# Shaping a minibinder against an ACT domain-containing protein

Target, an ACT domain-containing protein from Alphaproteobacteria: MRAERLTPSTASVCSVETPSPVACFSIQADADPSVMPRVLELFAKRGMIPLRWHADLGGRRRDELTIDLQVDGLDRSKAEQIANAIRQMVAVVNVLTSEKSYA

Starting binder, 93 residues: MSKLEKLRDKVLKFLEEKFREYFDKIEIKVIVYPLKDGRKSLRFRIYEEDGDSYILVGFVLLEVDKDDNVIDYALGAAPGIPLELDIEEIELQ

Co-folded model of the target and the binder:
């Protein structure tokens, strides 16, 4: 019998009291009505609801859409997968990601 | 000076000191997310000019305590256009 039932308790030593990181996205897009539903659908199909969602229609002609959102329960790899999916949308100009831990 | 103006001045001073090279590129419009115990998270965007338009190249999340002191921050930047900033924890605990 292998000793593979080992729970990696060493990971808990580093930052046990730190809450799980929040994945943070900032999206710059052209003002296209399809962008917000498509971004939300990427989270909805994973059973996720953003903790915070802020969208702003700006620019001189109201032609710039920015979306800032935060999601709990995403690791870095999954967050980057979602960011890449958003980057594939024609109207999307840029997507930035970060992680923030709140105490 | 109003409570909001005092918060704004503290935050702008921090941003100028920590992000001096990019300070004139930081959008001053701030999004405030309330947190537990009176803390707040503030989000700022960093833009660069690209011809007649602006491109989003970074964003900063600041965490302030109930007395509006900056206690932490996180930085997001575009791949291939890194913001080379010193990232230091100003206060954790």

The site lies mostly on the target's β-strands. Target C24, S26 and L96 form an uncharged patch, beside a polar area containing H54, T66 and the acidic D56, E64 and D68. The target chain ends in a tail running from K100 to A103.

All structures and outcomes here are computed predictions, untested by experiment. Each mutant is compared with the parent, the best design so far, and its swaps carry forward only where stated.

## Strands 2 and 4 of the binder

Problem: What does R45→I do on binder strand 2?

Solution: It brings a large predicted gain and becomes the parent. Arginine forms a salt bridge with target D68 and a hydrogen bond with T66, whereas isoleucine only grazes target S26 and D68. The binder shifts, and its R43 reaches target H54 and D56, so the benefit may come from repositioning.

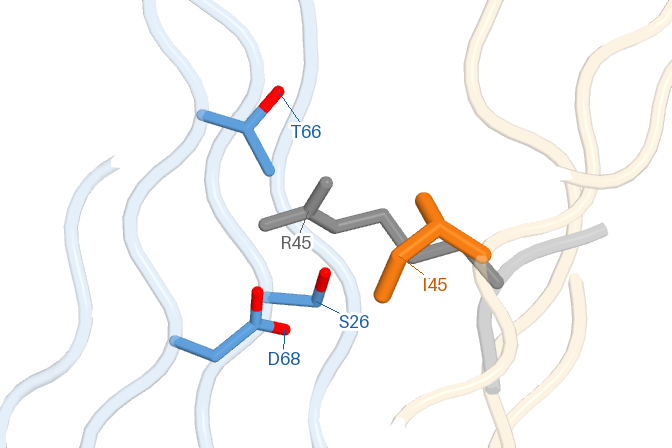
R45→I beside target S26, T66 and D68, with the old side chain gray, the new one orange and the target blue. Dashes in these pictures mark polar contacts in a single prediction; the discussion ignores those that don't recur across predictions.

Problem: How do D72→H, Y73→S and G76→T fare on strand 4?

Solution: Predicted binding is much weaker. In the parent, D72 pairs with target K100 and Y73 lies against target S101 and A103. The mutant cannot be placed reliably, perhaps because its hold on the tail loosens.

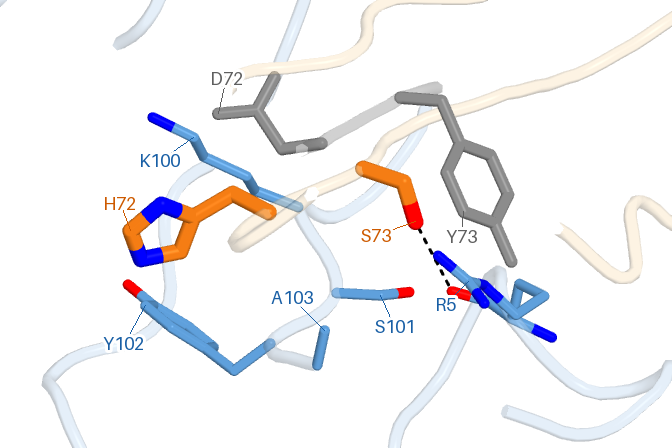
D72→H and Y73→S along target K100 to A103.

Problem: What about R43→Q with D72→T, Y73→L and G76→S?

Solution: The mutant scores below the parent. Binder S76 adds a hydrogen bond to the target T97 backbone, but neutral Q43 and T72 give up salt bridges to target D56, D68 and K100, a plausible cost.

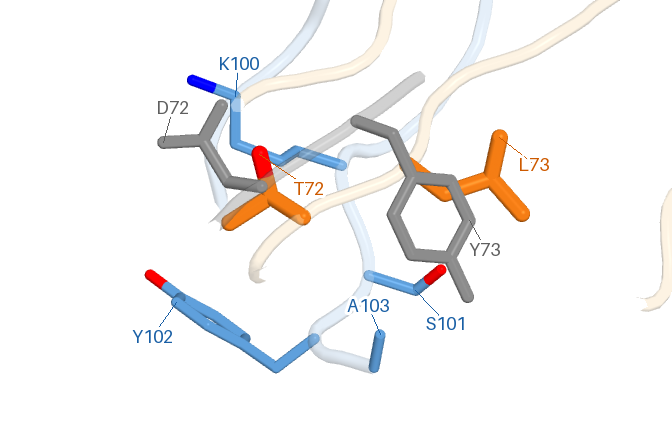
Y73→L and D72→T along target K100 to A103.

Problem: What follows from A74→Y on strand 4?

Solution: A large predicted loss follows. Alanine rests on target C24, while tyrosine also reaches V22, Q70 and K100. Binder I71 loses its backbone hydrogen bond with target A103, suggesting that the ring displaces the tail.

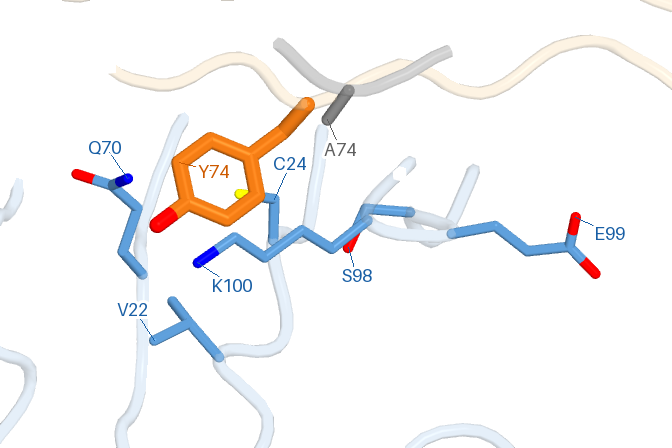
A74→Y among target V22, C24, Q70 and K100.

Problem: How do Y47→R, L61→M, V70→L and L75→Y compare?

Solution: They score about level with the parent. Binder position 47 trades a hydrogen bond to target T66 for a salt bridge to E64, and position 61 moves from target C24 to H54 and D68. Binder Y75 keeps the backbone bond to target S98. The exchanges may offset one another.

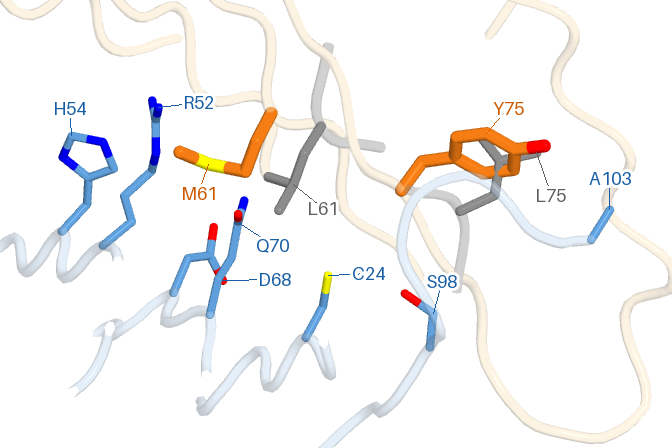
L61→M and L75→Y with target C24, H54, D68 and S98.

Problem: What does R43→V do on strand 2?

Solution: Predicted binding is weaker. Arginine lies against target H54 and pairs with D56 and D68. Short, uncharged valine cannot make such pairs, and the binder adopts a different pose, with V43 just brushing target A44.

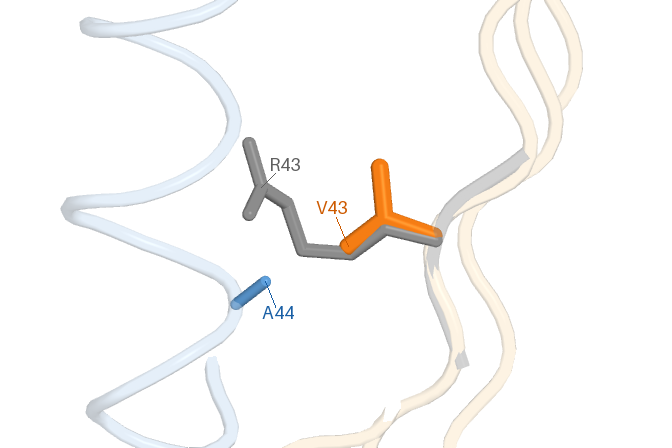
R43→V near target A44, with the old binder overlaid on the new pose.

Problem: How do R43→D, L56→I and D72→T fare together?

Solution: They are predicted to destabilize the complex greatly. Binder D43 puts a negative charge beside target D68, which is probably repulsive. Binder I56 keeps its backbone bonds but no longer rests on target S26 or N94, and binder T72 cannot pair ionically with target K100. Any of these may contribute.

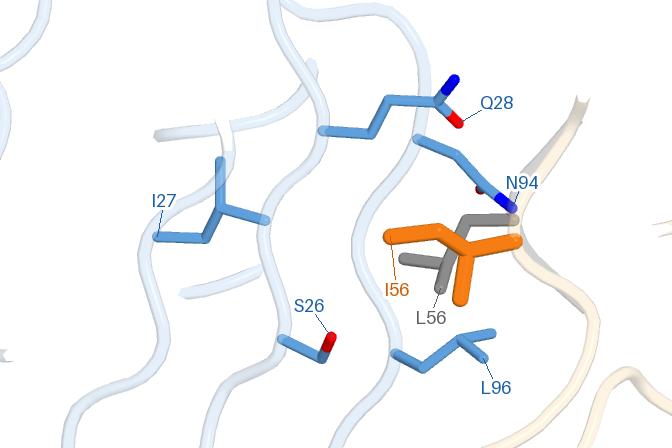
L56→I beside target S26, Q28, N94 and L96.

Problem: What does R43→Q do alone?

Solution: It scores far below the parent. No dependable pose emerges, suggesting that this parent relies on arginine's attraction to target D56 and D68. The contacts do not establish why the earlier combination containing this swap suffers less.

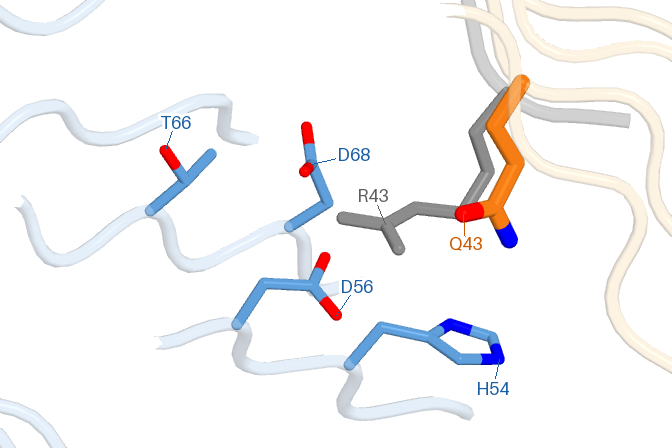
R43→Q overlaid on the parent's pose, near target H54, D56, T66 and D68.

## Around the target's C24, S26 and L96 patch

Problem: What does A77→F do on strand 4?

Solution: Predicted binding is much weaker. Both side chains merely skim target L96, so the contacts leave this unexplained.

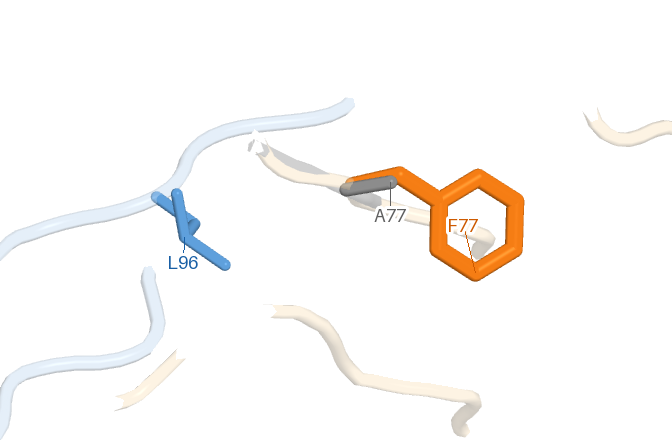
A77→F beside target L96.

Problem: What comes of K29→G, I45→Q and A77→V?

Solution: The result is a predicted loss. Binder Q45 gains a hydrogen bond to target D68, while V77 remains at the fringe of target L96. Glycine removes light contacts with target D56 and T66 and may loosen binder strand 1, though its effect is not isolated.

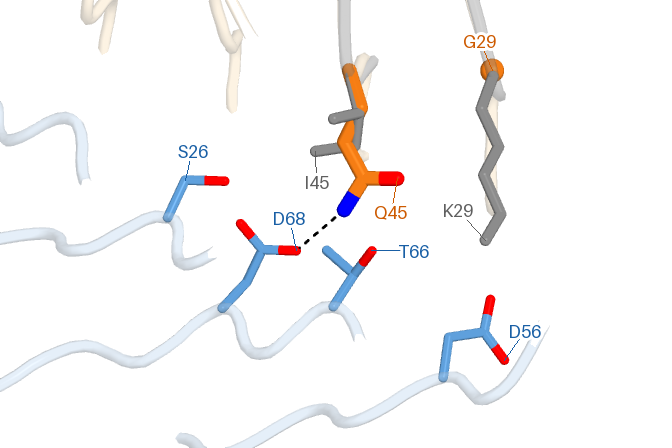
I45→Q and K29→G with target S26, D56, T66 and D68.

Problem: How does F59→N fare on strand 3?

Solution: It scores far below the parent. Phenylalanine spans target C24, S26, L96, T97 and S98, but asparagine retains only S26. A small polar group probably cannot replace the surface the ring buries.

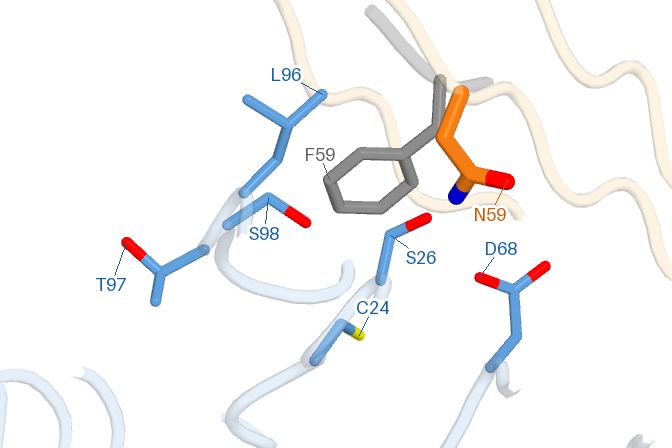
F59→N with target C24, S26 and L96 to S98.

Problem: What about Y33→R, I45→A, F59→W and A74→Y?

Solution: The predicted loss is large. These swaps alter the parent's packing against target H54 and the C24 patch, and the mutant's placement is uncertain. A74→Y is damaging alone, making it a likely contributor.

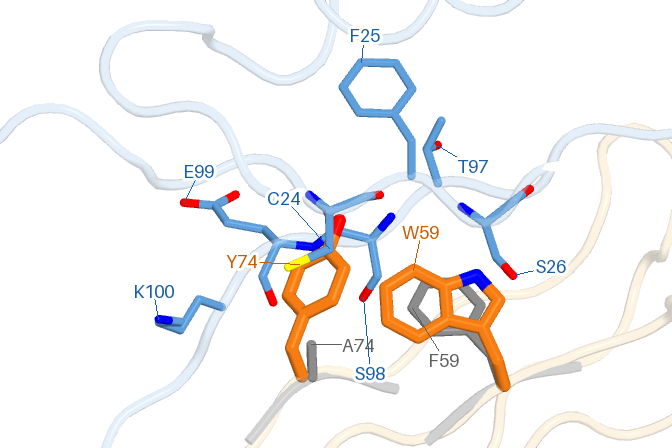
F59→W and A74→Y overlaid on the parent's pose, near target C24, S26, S98 and K100.

## Across the target's sheet and tail

Problem: What do I45→R, D50→K and Y73→F do?

Solution: Predicted binding is stronger, and this mutant becomes the parent. The restored R45 pairs with target D56 and D68 and lies against T66. Binder K50 has no lasting contact, and F73 lacks tyrosine's backbone bond to target S101. Since removing R45 helps the starting design, its value may depend on its surroundings, and no single swap can take the credit.

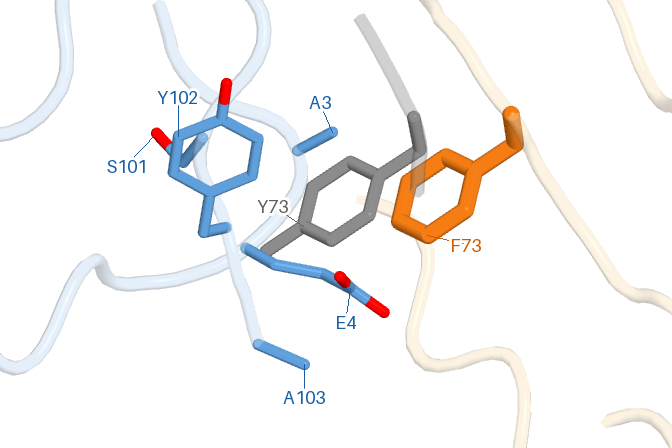
Y73→F near target S101, Y102 and A103.

Problem: How do R43→K, A78→I and L83→W compare?

Solution: The mutant scores below the parent. Lysine touches target D68 without arginine's salt bridge or its contact with H54, and the binder shifts. Its loop residues I78 and W83 offer little or no target contact in return.

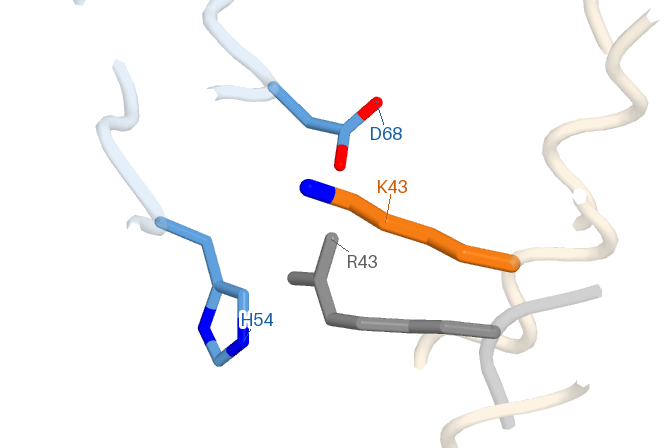
R43→K beside target H54 and D68.

Problem: What follows from R43→L, I55→L, F73→P and E89→K?

Solution: They are predicted to destabilize the complex. Binder L43 meets target D68 without a salt bridge, L55 eases off target N94, and K89 makes no stable contact. Proline, like the phenylalanine it replaces, only grazes target K100, but it lacks a backbone NH and may disturb binder strand 4.

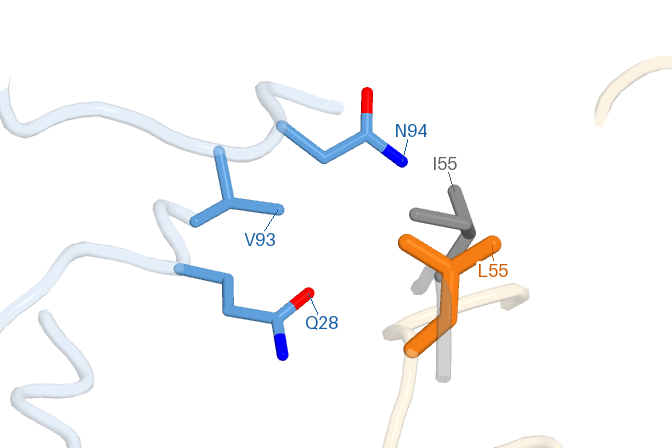
I55→L near target Q28, V93 and N94.

Problem: What about K29→R, F59→W and L83→V?

Solution: Predicted binding is weaker. Binder R29 still pairs with target E64, W59 still covers target C24, S26 and L96, and position 83 stays out of steady contact. These unchanged partners do not explain the loss.

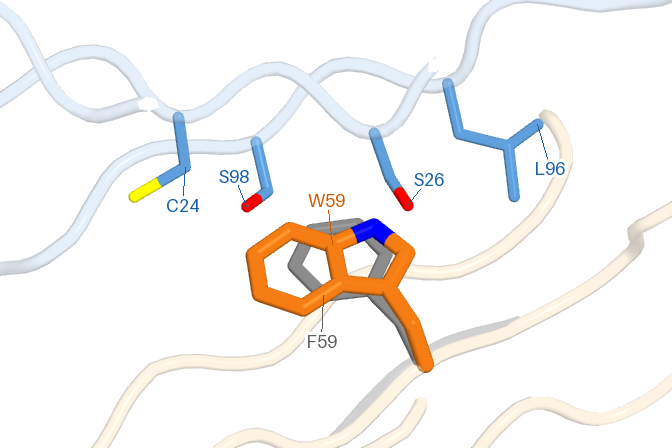
F59→W with target C24, S26, L96 and S98.

Problem: How do R43→L, Y54→R, I55→L and D72→E fare?

Solution: They give a predicted gain and all carry forward. Binder R54 keeps the backbone bond to target Q28 and adds a salt bridge to E64. Binder E72 loses the pairing with target R52, retains that with K100, and settles against K100 and Y102. The leucines make the same contacts as in the proline-containing mutant, hinting that R54, E72 or the absence of that mutant's other swaps makes the difference.

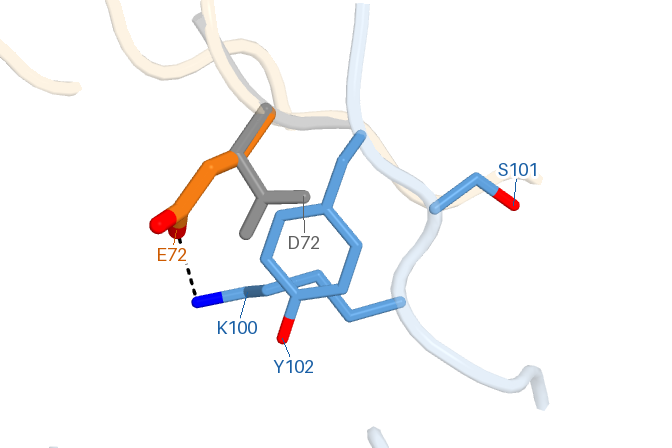
D72→E near target K100, S101 and Y102, with the old binder overlaid on the new pose.

Problem: What does L35→E do on strand 1?

Solution: Predicted binding is essentially unchanged, so the parent stays. Leucine's contact with target R52 disappears, and glutamate forms no salt bridge there. Binder Y33 now meets target R52, possibly compensating.

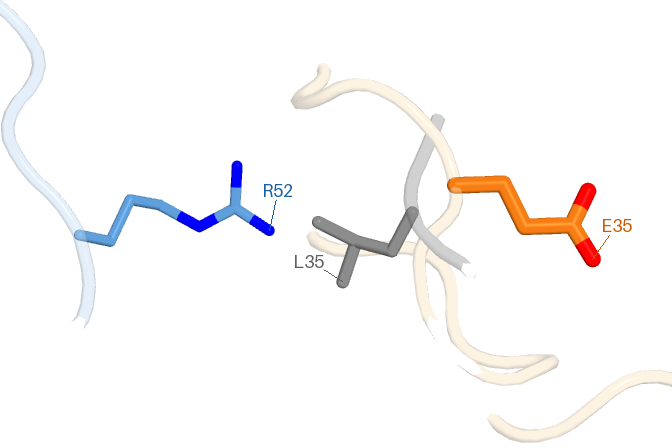
L35→E near target R52.

Problem: What comes of L56→D, F73→Y, A74→V and A77→K?

Solution: The mutant scores far below the parent. Binder position 56 keeps its backbone bonds and gains a hydrogen bond to target S26, but now holds a charge against target L96, probably at a desolvation cost. Binder Y73 and V74 add tail contacts, while K77 only skims target L96. The blame cannot be assigned to one swap.

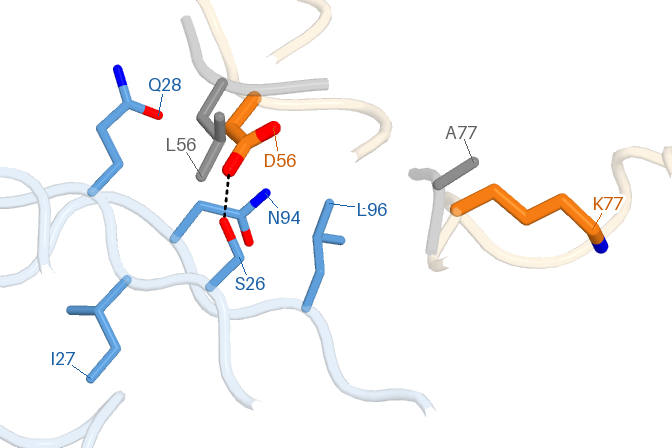
L56→D and A77→K with target S26, Q28, N94 and L96.

## The whole interface

The best design carries R43→L, D50→K, Y54→R, I55→L, D72→E and Y73→F, with R45 restored. It scores far above the start, and its interface is confidently predicted.

Final binder: MSKLEKLRDKVLKFLEEKFREYFDKIEIKVIVYPLKDGRKSLLFRIYEEKGDSRLLVGFVLLEVDKDDNVIEFALGAAPGIPLELDIEEIELQ

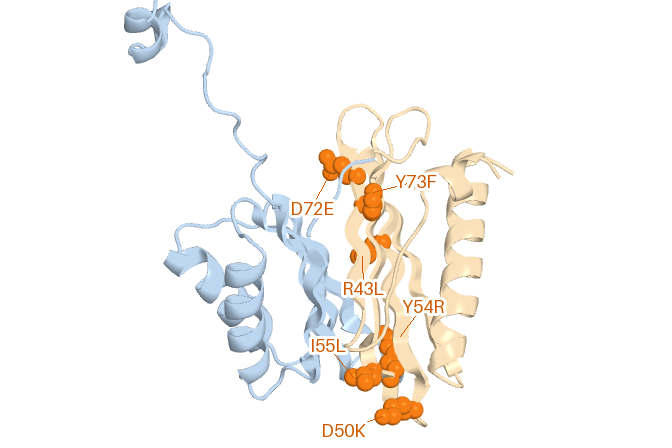
The final complex, with the target pale blue, the binder pale orange and side chains that differ from the start as orange spheres.

The predictions favor hydrophobic cover over the target's C24, S26 and L96 patch, supplied by binder F59, L56 and a small A74. Single swaps support F59 and A74 most directly. Backbone hydrogen bonds tie binder positions 54 and 56 to target Q28, and positions 71, 73 and 75 to target A103, S101 and S98.

Around this core they favor complementary charges: binder R45 facing target D56 and D68, binder R54 facing target E64, and an acidic residue at binder 72 facing target K100. The best choices at binder 43 and 45 appear to depend on context, though every parent keeps arginine at one or both.

They disfavor a small polar residue at binder 59 and aromatic bulk at 74 or 77. On the less direct evidence of combined swaps, they also disfavor acidic side chains at binder 43 or 56.